Nanobody variants against a Burkholderiales superoxide dismutase domain

The target is a superoxide dismutase copper/zinc binding domain-containing protein from Burkholderiales.

Target sequence: MPDAESAVAVLRTADGREAGKVTLVEVPSGVRLVVEATGLTPGQHGFHIHTNGACEAAPDATTGKSVAFGAAGGHFDPHATKHHGAPGDAPTHSHAGELPNLVADANGRATLQYVNAHVTLAPGPGSVAGRSLIVHADPDDYTTNPAGNSGPRVLCGRIEVAGAK

Starting nanobody, numbered sequentially along the chain: EVQLVESGGGLVQPGGSLTLSCAASGFTSGILFSAWYRQAPGKKRELVAYIFYDGLIDYMKSVKGRFTISRDNAKNSVYLQMNSLRAEDTAVYYCAALDWEHRGHYWGQGTLVTVSS

Computed backbone of the complex, before any changes:
Amino acid sequence: MPDAESAVAVLRTADGREAGKVTLVEVPSGVRLVVEATGLTPGQHGFHIHTNGACEAAPDATTGKSVAFGAAGGHFDPHATKHHGAPGDAPTHSHAGELPNLVADANGRATLQYVNAHVTLAPGPGSVAGRSLIVHADPDDYTTNPAGNSGPRVLCGRIEVAGAK
Amino acid sequence: EVQLVESGGGLVQPGGSLTLSCAASGFTSGILFSAWYRQAPGKKRELVAYIFYDGLIDYMKSVKGRFTISRDNAKNSVYLQMNSLRAEDTAVYYCAALDWEHRGHYWGQGTLVTVSS
């Protein structure tokens, strides 16, 4: 049985500690993400799909300075819009990889269930298989290019397609 | 060991009804996602109906209003009520599930539904 219908990303801190999981399931309306994260400061955190499935520190393309999870690159933008926006914006107007902020409670735990209608797990230009998910330190303002002023990257996980059983 | 066992398939006339059942066993970490997929000969497998752990339910467009997915947690079972069946619903139907440990989808062996006059 072919299995291209789900994926998992284990979210890790820069020093490698596991701090969450994201399950991704392809449904007719898009890809549903089921997110559990821990160890976050209370409040809102920007949360995005990034282009490259790599979580190593790497030079930031703009500043040249090495940053945590720089190898993940920018937000996933298969339509080359070059615009940051809100989740639910048309994919021709803003990044397809945009997701709602995670909201961490007083204990640093955040959960989210969200369907991104602009991406797939199946092969194609909108596929997020093998790309990455990034949680940021600060809230995404949903408007400011390129990353919504969401600050440093604090968690990263590669989106790994699950095998059939 | 995890098992999913489908039952309830068969031959039915257009306009008829069938109930598919999927009994699950062996899951040690609860089930995050349960679904019915189907595959007709020469076609790609498609997701027909699903239910997530939090109760989110939806359907592919062509079956919405005709099919109903449900779950009985006490029996570890998932059902697909198929009403107003059409020839295009003919396929092997597979129960599938994903657990919280994300070790991949588990699949049943499939149950054949044939809709013909």

All structures and binding outcomes here are computed, and none has been measured.

1. If L32T were adopted in the binder's CDR1, would it be worth keeping? Result: No, predicted binding declines sharply. L32 rests against the target's T23, and with threonine in its place the binder has no reliably modelled position on the target. Threonine is shorter and more polar, so it probably cannot supply the same nonpolar contact. The starting design remains the running best.

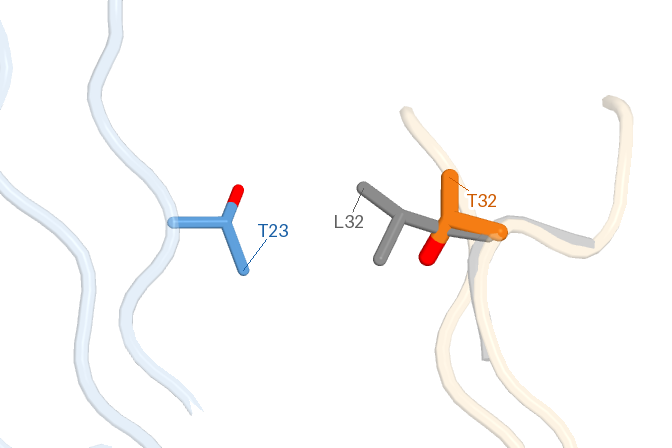
L32T near target T23, overlaid on the earlier design's pose, with the old side chain gray, the new one orange and the target residue blue. The close-ups each come from a single predicted structure, whose polar contacts are dashed; the description keeps to bonds found in a majority of the models.

2. G104E in CDR3: good idea or bad idea for binding? Result: Neither, really. Predicted binding holds steady. The glycine only grazes target A162, G163 and K165, whereas glutamate lies against K165 and forms a salt bridge with it. Other contacts come and go: binder L32 reaches target V34, for instance, while binder H105 loses its packing against target E5 and S6. These changes may cancel out, and the substitution is not kept.

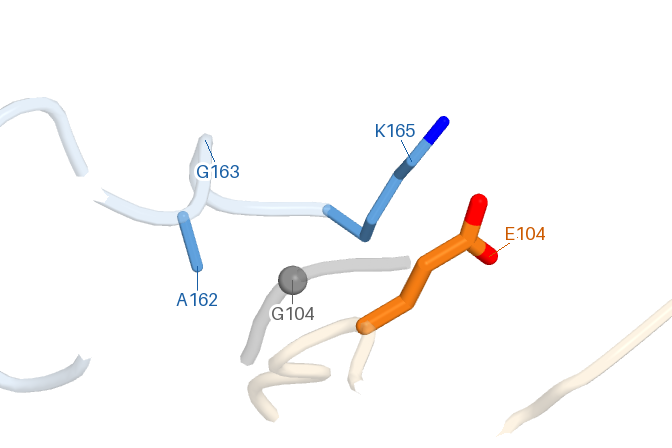
G104E with target A162, G163 and K165.

3. Would you expect D99T in CDR3 to destabilise the complex? Result: No, the complex is predicted to be stabilised. Neither residue has a lasting contact with the target, and binder H105 loses a backbone hydrogen bond to target K165, so the contacts do not explain the gain. An effect on the loop's shape or charge is possible. D99T joins the running best.

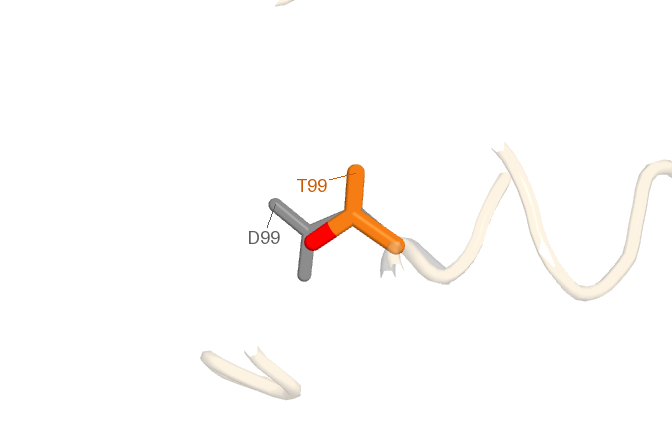
D99T, with no target residue near enough to draw.

4. Is Y53F in CDR2 an upgrade? Result: Yes, a predicted upgrade. Tyrosine sits against target V34 and hydrogen-bonds to Q113. Phenylalanine gives up that bond but packs against both residues, and binder L32 and W100 gain contact with target V34 and E36, respectively. The ring seems to be the useful part, perhaps settling better without its hydroxyl. The running best now carries D99T/Y53F.

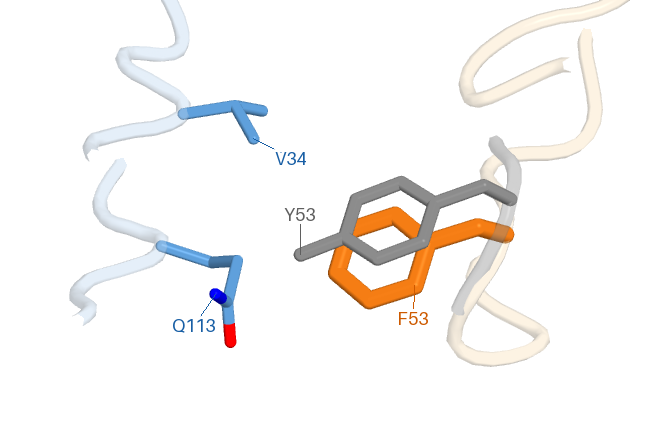
Y53F with target V34 and Q113.

5. If we make D54I in CDR2, do we lose affinity? Result: Yes, predicted affinity falls steeply. D54 forms a salt bridge with target R32, and the isoleucine variant yields no trustworthy model of the complex. A hydrocarbon side chain cannot pair with arginine's positive charge, which is the likely cost. D54 stays.

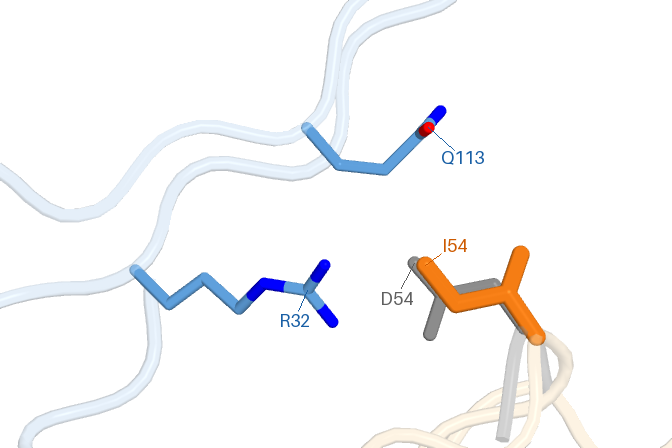
D54I overlaid on the earlier design's pose, with target R32 and Q113.

6. If L56V were adopted in CDR2, would it be worth keeping? Result: No, modelled binding declines. Both leucine and valine lean on target R32, so no lost partner accounts for the difference. Valine is shorter and branches closer to the backbone, and it may cover the arginine's long side chain less well. The running best keeps L56.

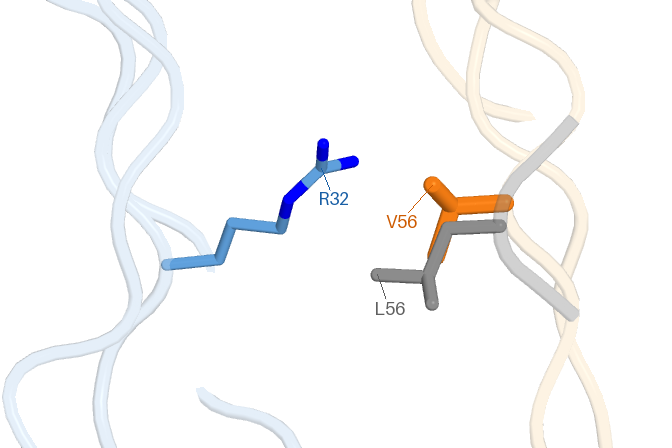
L56V with target R32.

7. W100Q in CDR3: good idea or bad idea for binding? Result: Bad idea; predicted binding drops a long way. Tryptophan spans target V34 and E36, while the glutamine variant cannot be placed with any certainty. Glutamine can form hydrogen bonds, but it lacks the broad, flat face that probably suits this stretch of strand. W100 is retained.

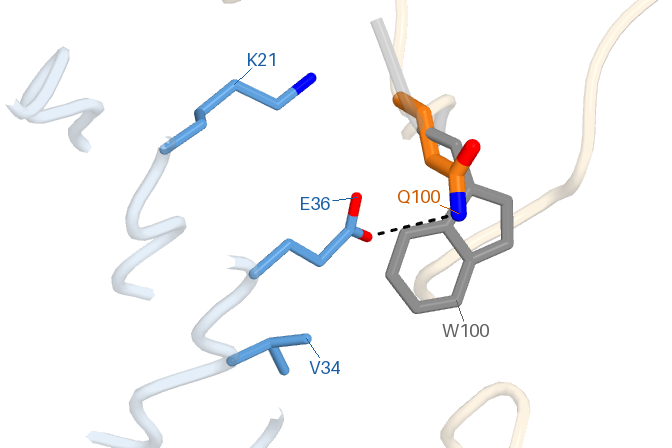
W100Q with target K21, V34 and E36.

8. Would you expect Y59K in CDR2 to destabilise the complex? Result: Yes, the complex is predicted to be strongly destabilised. Neither tyrosine nor lysine touches the target consistently, so the contacts offer no explanation. The tyrosine might support the nanobody's own structure around CDR2, and it stays in the running best.

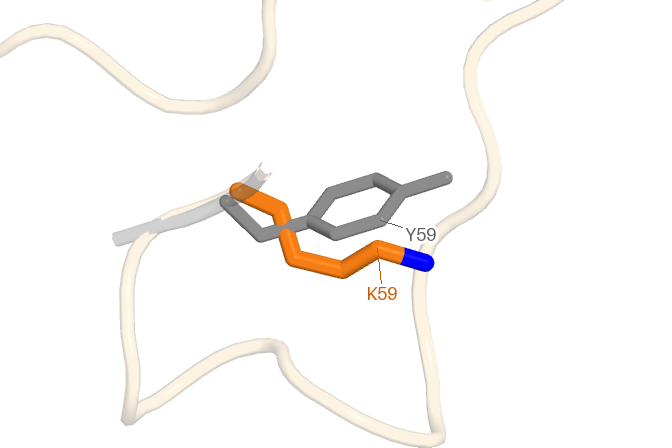
Y59K, with no target residue within drawing range.

9. Is D54W in CDR2 an upgrade? Result: No, a large predicted downgrade. The aspartate that pairs with target R32 is removed, and no dependable binding arrangement emerges. Isoleucine and tryptophan differ greatly in shape yet fare alike, which suggests that the position needs aspartate's charge, its small size or both. The variant is set aside.

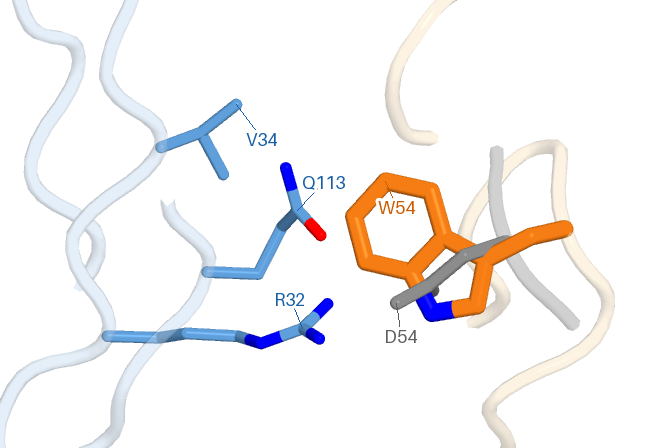
D54W overlaid on the earlier design's pose, with target R32, V34 and Q113.

10. If we make F53M in CDR2, do we lose affinity? Result: Yes, computed affinity falls heavily. F53 covers target V34 and Q113, and with methionine it is unclear how the binder would sit. Methionine is hydrophobic too, but flexible and without a ring. Since tyrosine and phenylalanine both support a defined interface, aromatic shape appears to matter here. F53 stays.

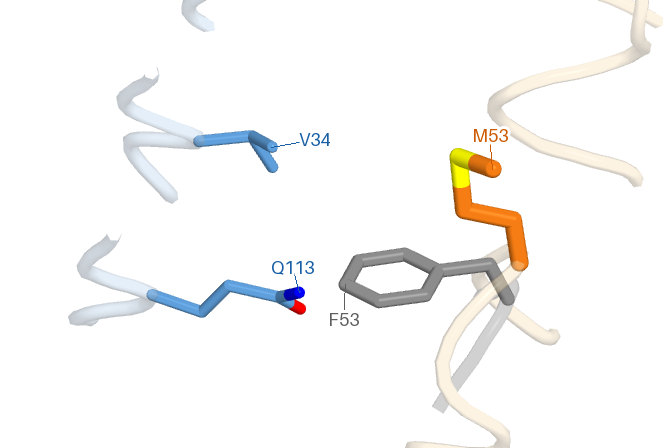
F53M with target V34 and Q113.

11. If F52R were adopted in CDR2, would it be worth keeping? Result: No, predicted binding is far weaker. F52 nestles among target residues including V25, R32 and V34, whereas the variant has no convincing placement. Arginine would bring a positive charge next to valines and another arginine, probably a poor match on both counts. F52 is kept.

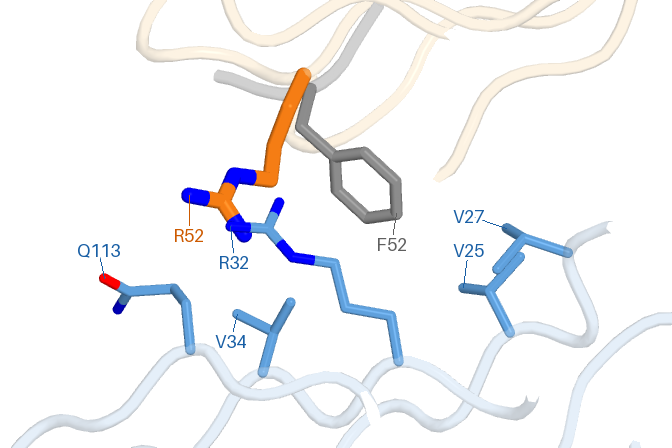
F52R overlaid on the earlier design's pose, with target V25, V27, R32, V34 and Q113.

12. R103I in CDR3: good idea or bad idea for binding? Result: Neither; modelled binding barely moves. Arginine only brushes target V8, and isoleucine makes a fuller contact with it. Binder W100 also gains a backbone hydrogen bond to target K21, but binder H102 loses its packing against K21 and its hydrogen bond to target T23. The trade appears to be even, and the running best keeps R103.

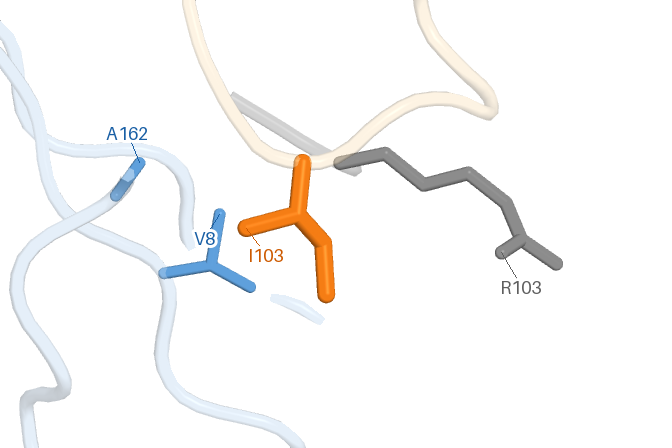
R103I with target V8 and A162.

13. Would you expect F33W in CDR1 to destabilise the complex? Result: Yes, the predicted complex is much less stable. F33 meets target V25, and the tryptophan variant leaves the binder's orientation unresolved. Both side chains are aromatic, so size is the likelier problem: the double ring may not fit the space that phenylalanine fills. F33 remains.

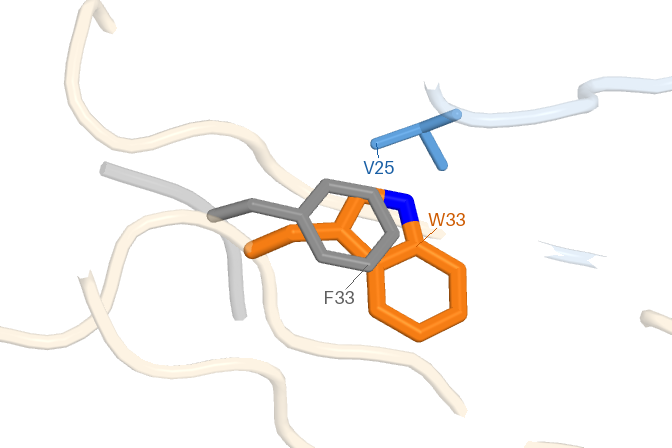
F33W with target V25.

14. Is Y50I in CDR2 an upgrade? Result: No, a predicted downgrade. Isoleucine keeps tyrosine's contact with target V27, and binder D58 picks up contacts with target P28 and S29. However, binder L47, F52 and L98 lose their contacts with target V27, V34 and S6, respectively. The smaller side chain may let the binder shift at the expense of packing elsewhere. Y50 stays.

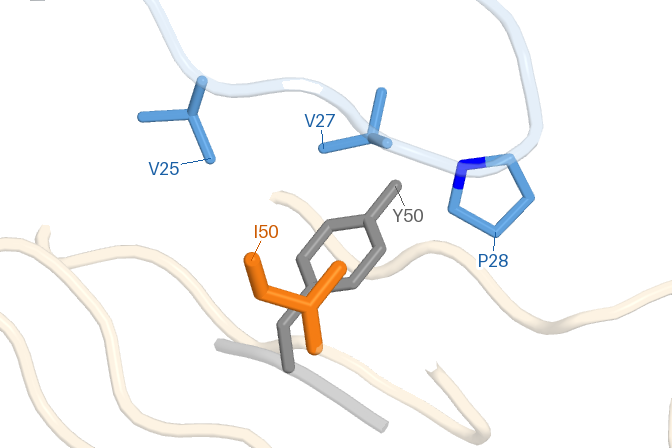
Y50I with target V25, V27 and P28.

15. If we make L56F in CDR2, do we lose affinity? Result: Yes, predicted affinity falls. Phenylalanine lies against target R32 just as leucine does, so the contacts alone do not separate them. With both the smaller valine and the larger phenylalanine doing worse, leucine's size and shape seem the closest fit of the three. L56 is retained.

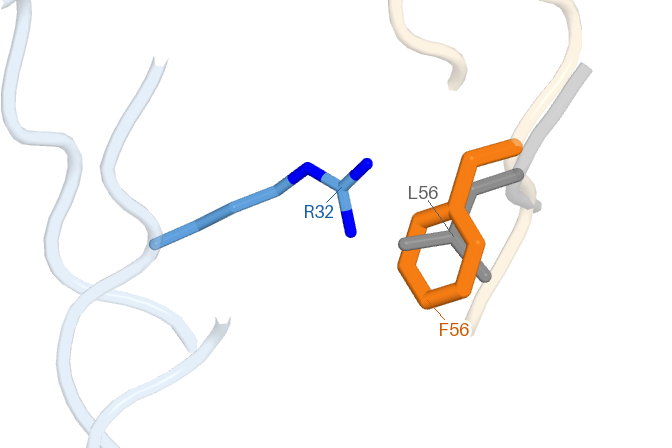
L56F with target R32.

16. If Y50H were adopted in CDR2, would it be worth keeping? Result: No, computed binding declines severely. Tyrosine rests on target V27, and with histidine no credible docking is found. Histidine keeps a ring, but a smaller and more polar one. Given the milder loss with isoleucine, this position probably needs ample nonpolar surface against the valine. The running best is unchanged.

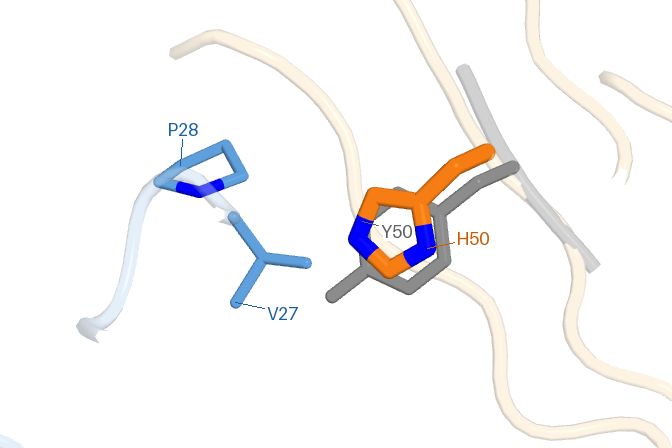
Y50H with target V27 and P28.

17. H102S in CDR3: good idea or bad idea for binding? Result: Good idea; predicted affinity rises. Histidine presses against target K21, V22 and T23 and hydrogen-bonds to T23 and E36. Serine makes only a backbone hydrogen bond to K21, but binder W100 gains one to the same residue, and binder R103 settles against target V8. The smaller side chain may let the whole loop lie more comfortably on the strands. H102S joins D99T/Y53F in the running best.

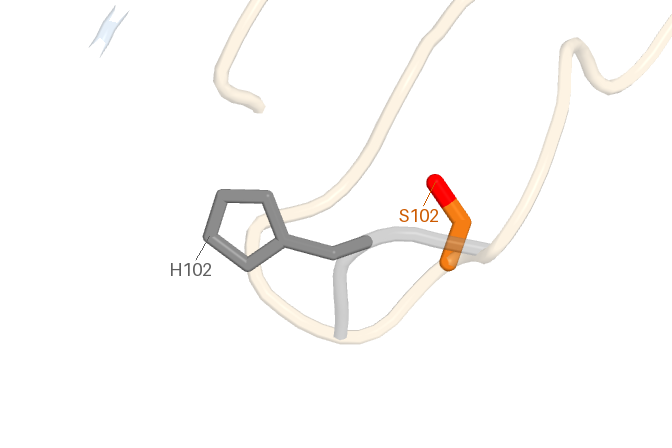
H102S, with the old binder overlaid on the new pose and no target residue near enough to draw.

18. Would you expect R103Y in CDR3 to destabilise the complex? Result: No, predicted stability stays about the same. Arginine and tyrosine both contact target V8. Isoleucine is also neutral in the earlier background, so quite different side chains seem able to serve here, and the positive charge looks dispensable. The substitution is not carried forward.

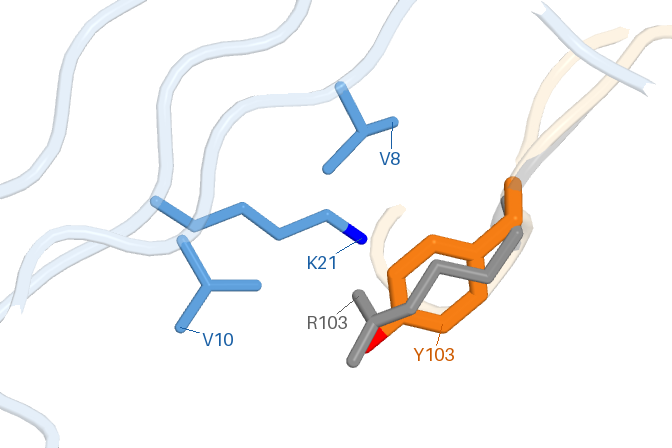
R103Y with target V8, V10 and K21.

The best design overall carries Y53F/D99T/H102S. It is predicted to bind far better than the start, with moderate confidence in its modelled interface.

Final sequence: EVQLVESGGGLVQPGGSLTLSCAASGFTSGILFSAWYRQAPGKKRELVAYIFFDGLIDYMKSVKGRFTISRDNAKNSVYLQMNSLRAEDTAVYYCAALTWESRGHYWGQGTLVTVSS

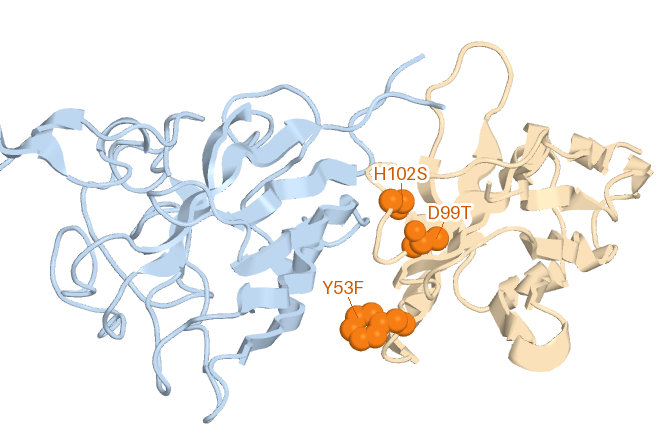
The whole final complex, with the target pale blue, the binder pale orange and the Y53F/D99T/H102S side chains as orange spheres.

What does this target want from a binder? The predictions favor nonpolar, largely aromatic cover over its V25, V27 and V34 and the neighbouring T23. On the binder, that means leucine at 32, phenylalanine at 33, 52 and 53, tyrosine at 50 and tryptophan at 100. Target R32 is best served by an aspartate at binder position 54 for the salt bridge and a leucine at 56 for packing.

In CDR3, the predictions favor threonine over aspartate at 99 and a small serine over histidine at 102, while 103 and 104 tolerate the substitutions tried. Binder Y37, R45, L98, H105 and W107 meet the target around E5 and S6, but no variant tests their importance.

The predictions argue against smaller or more polar residues at the binder's packing positions, a positive charge at 52, and hydrophobic replacements for D54. They also disfavor extra bulk at 33 or 56, losing the ring at 53, and lysine in place of Y59, even though that tyrosine has no lasting contact with the target.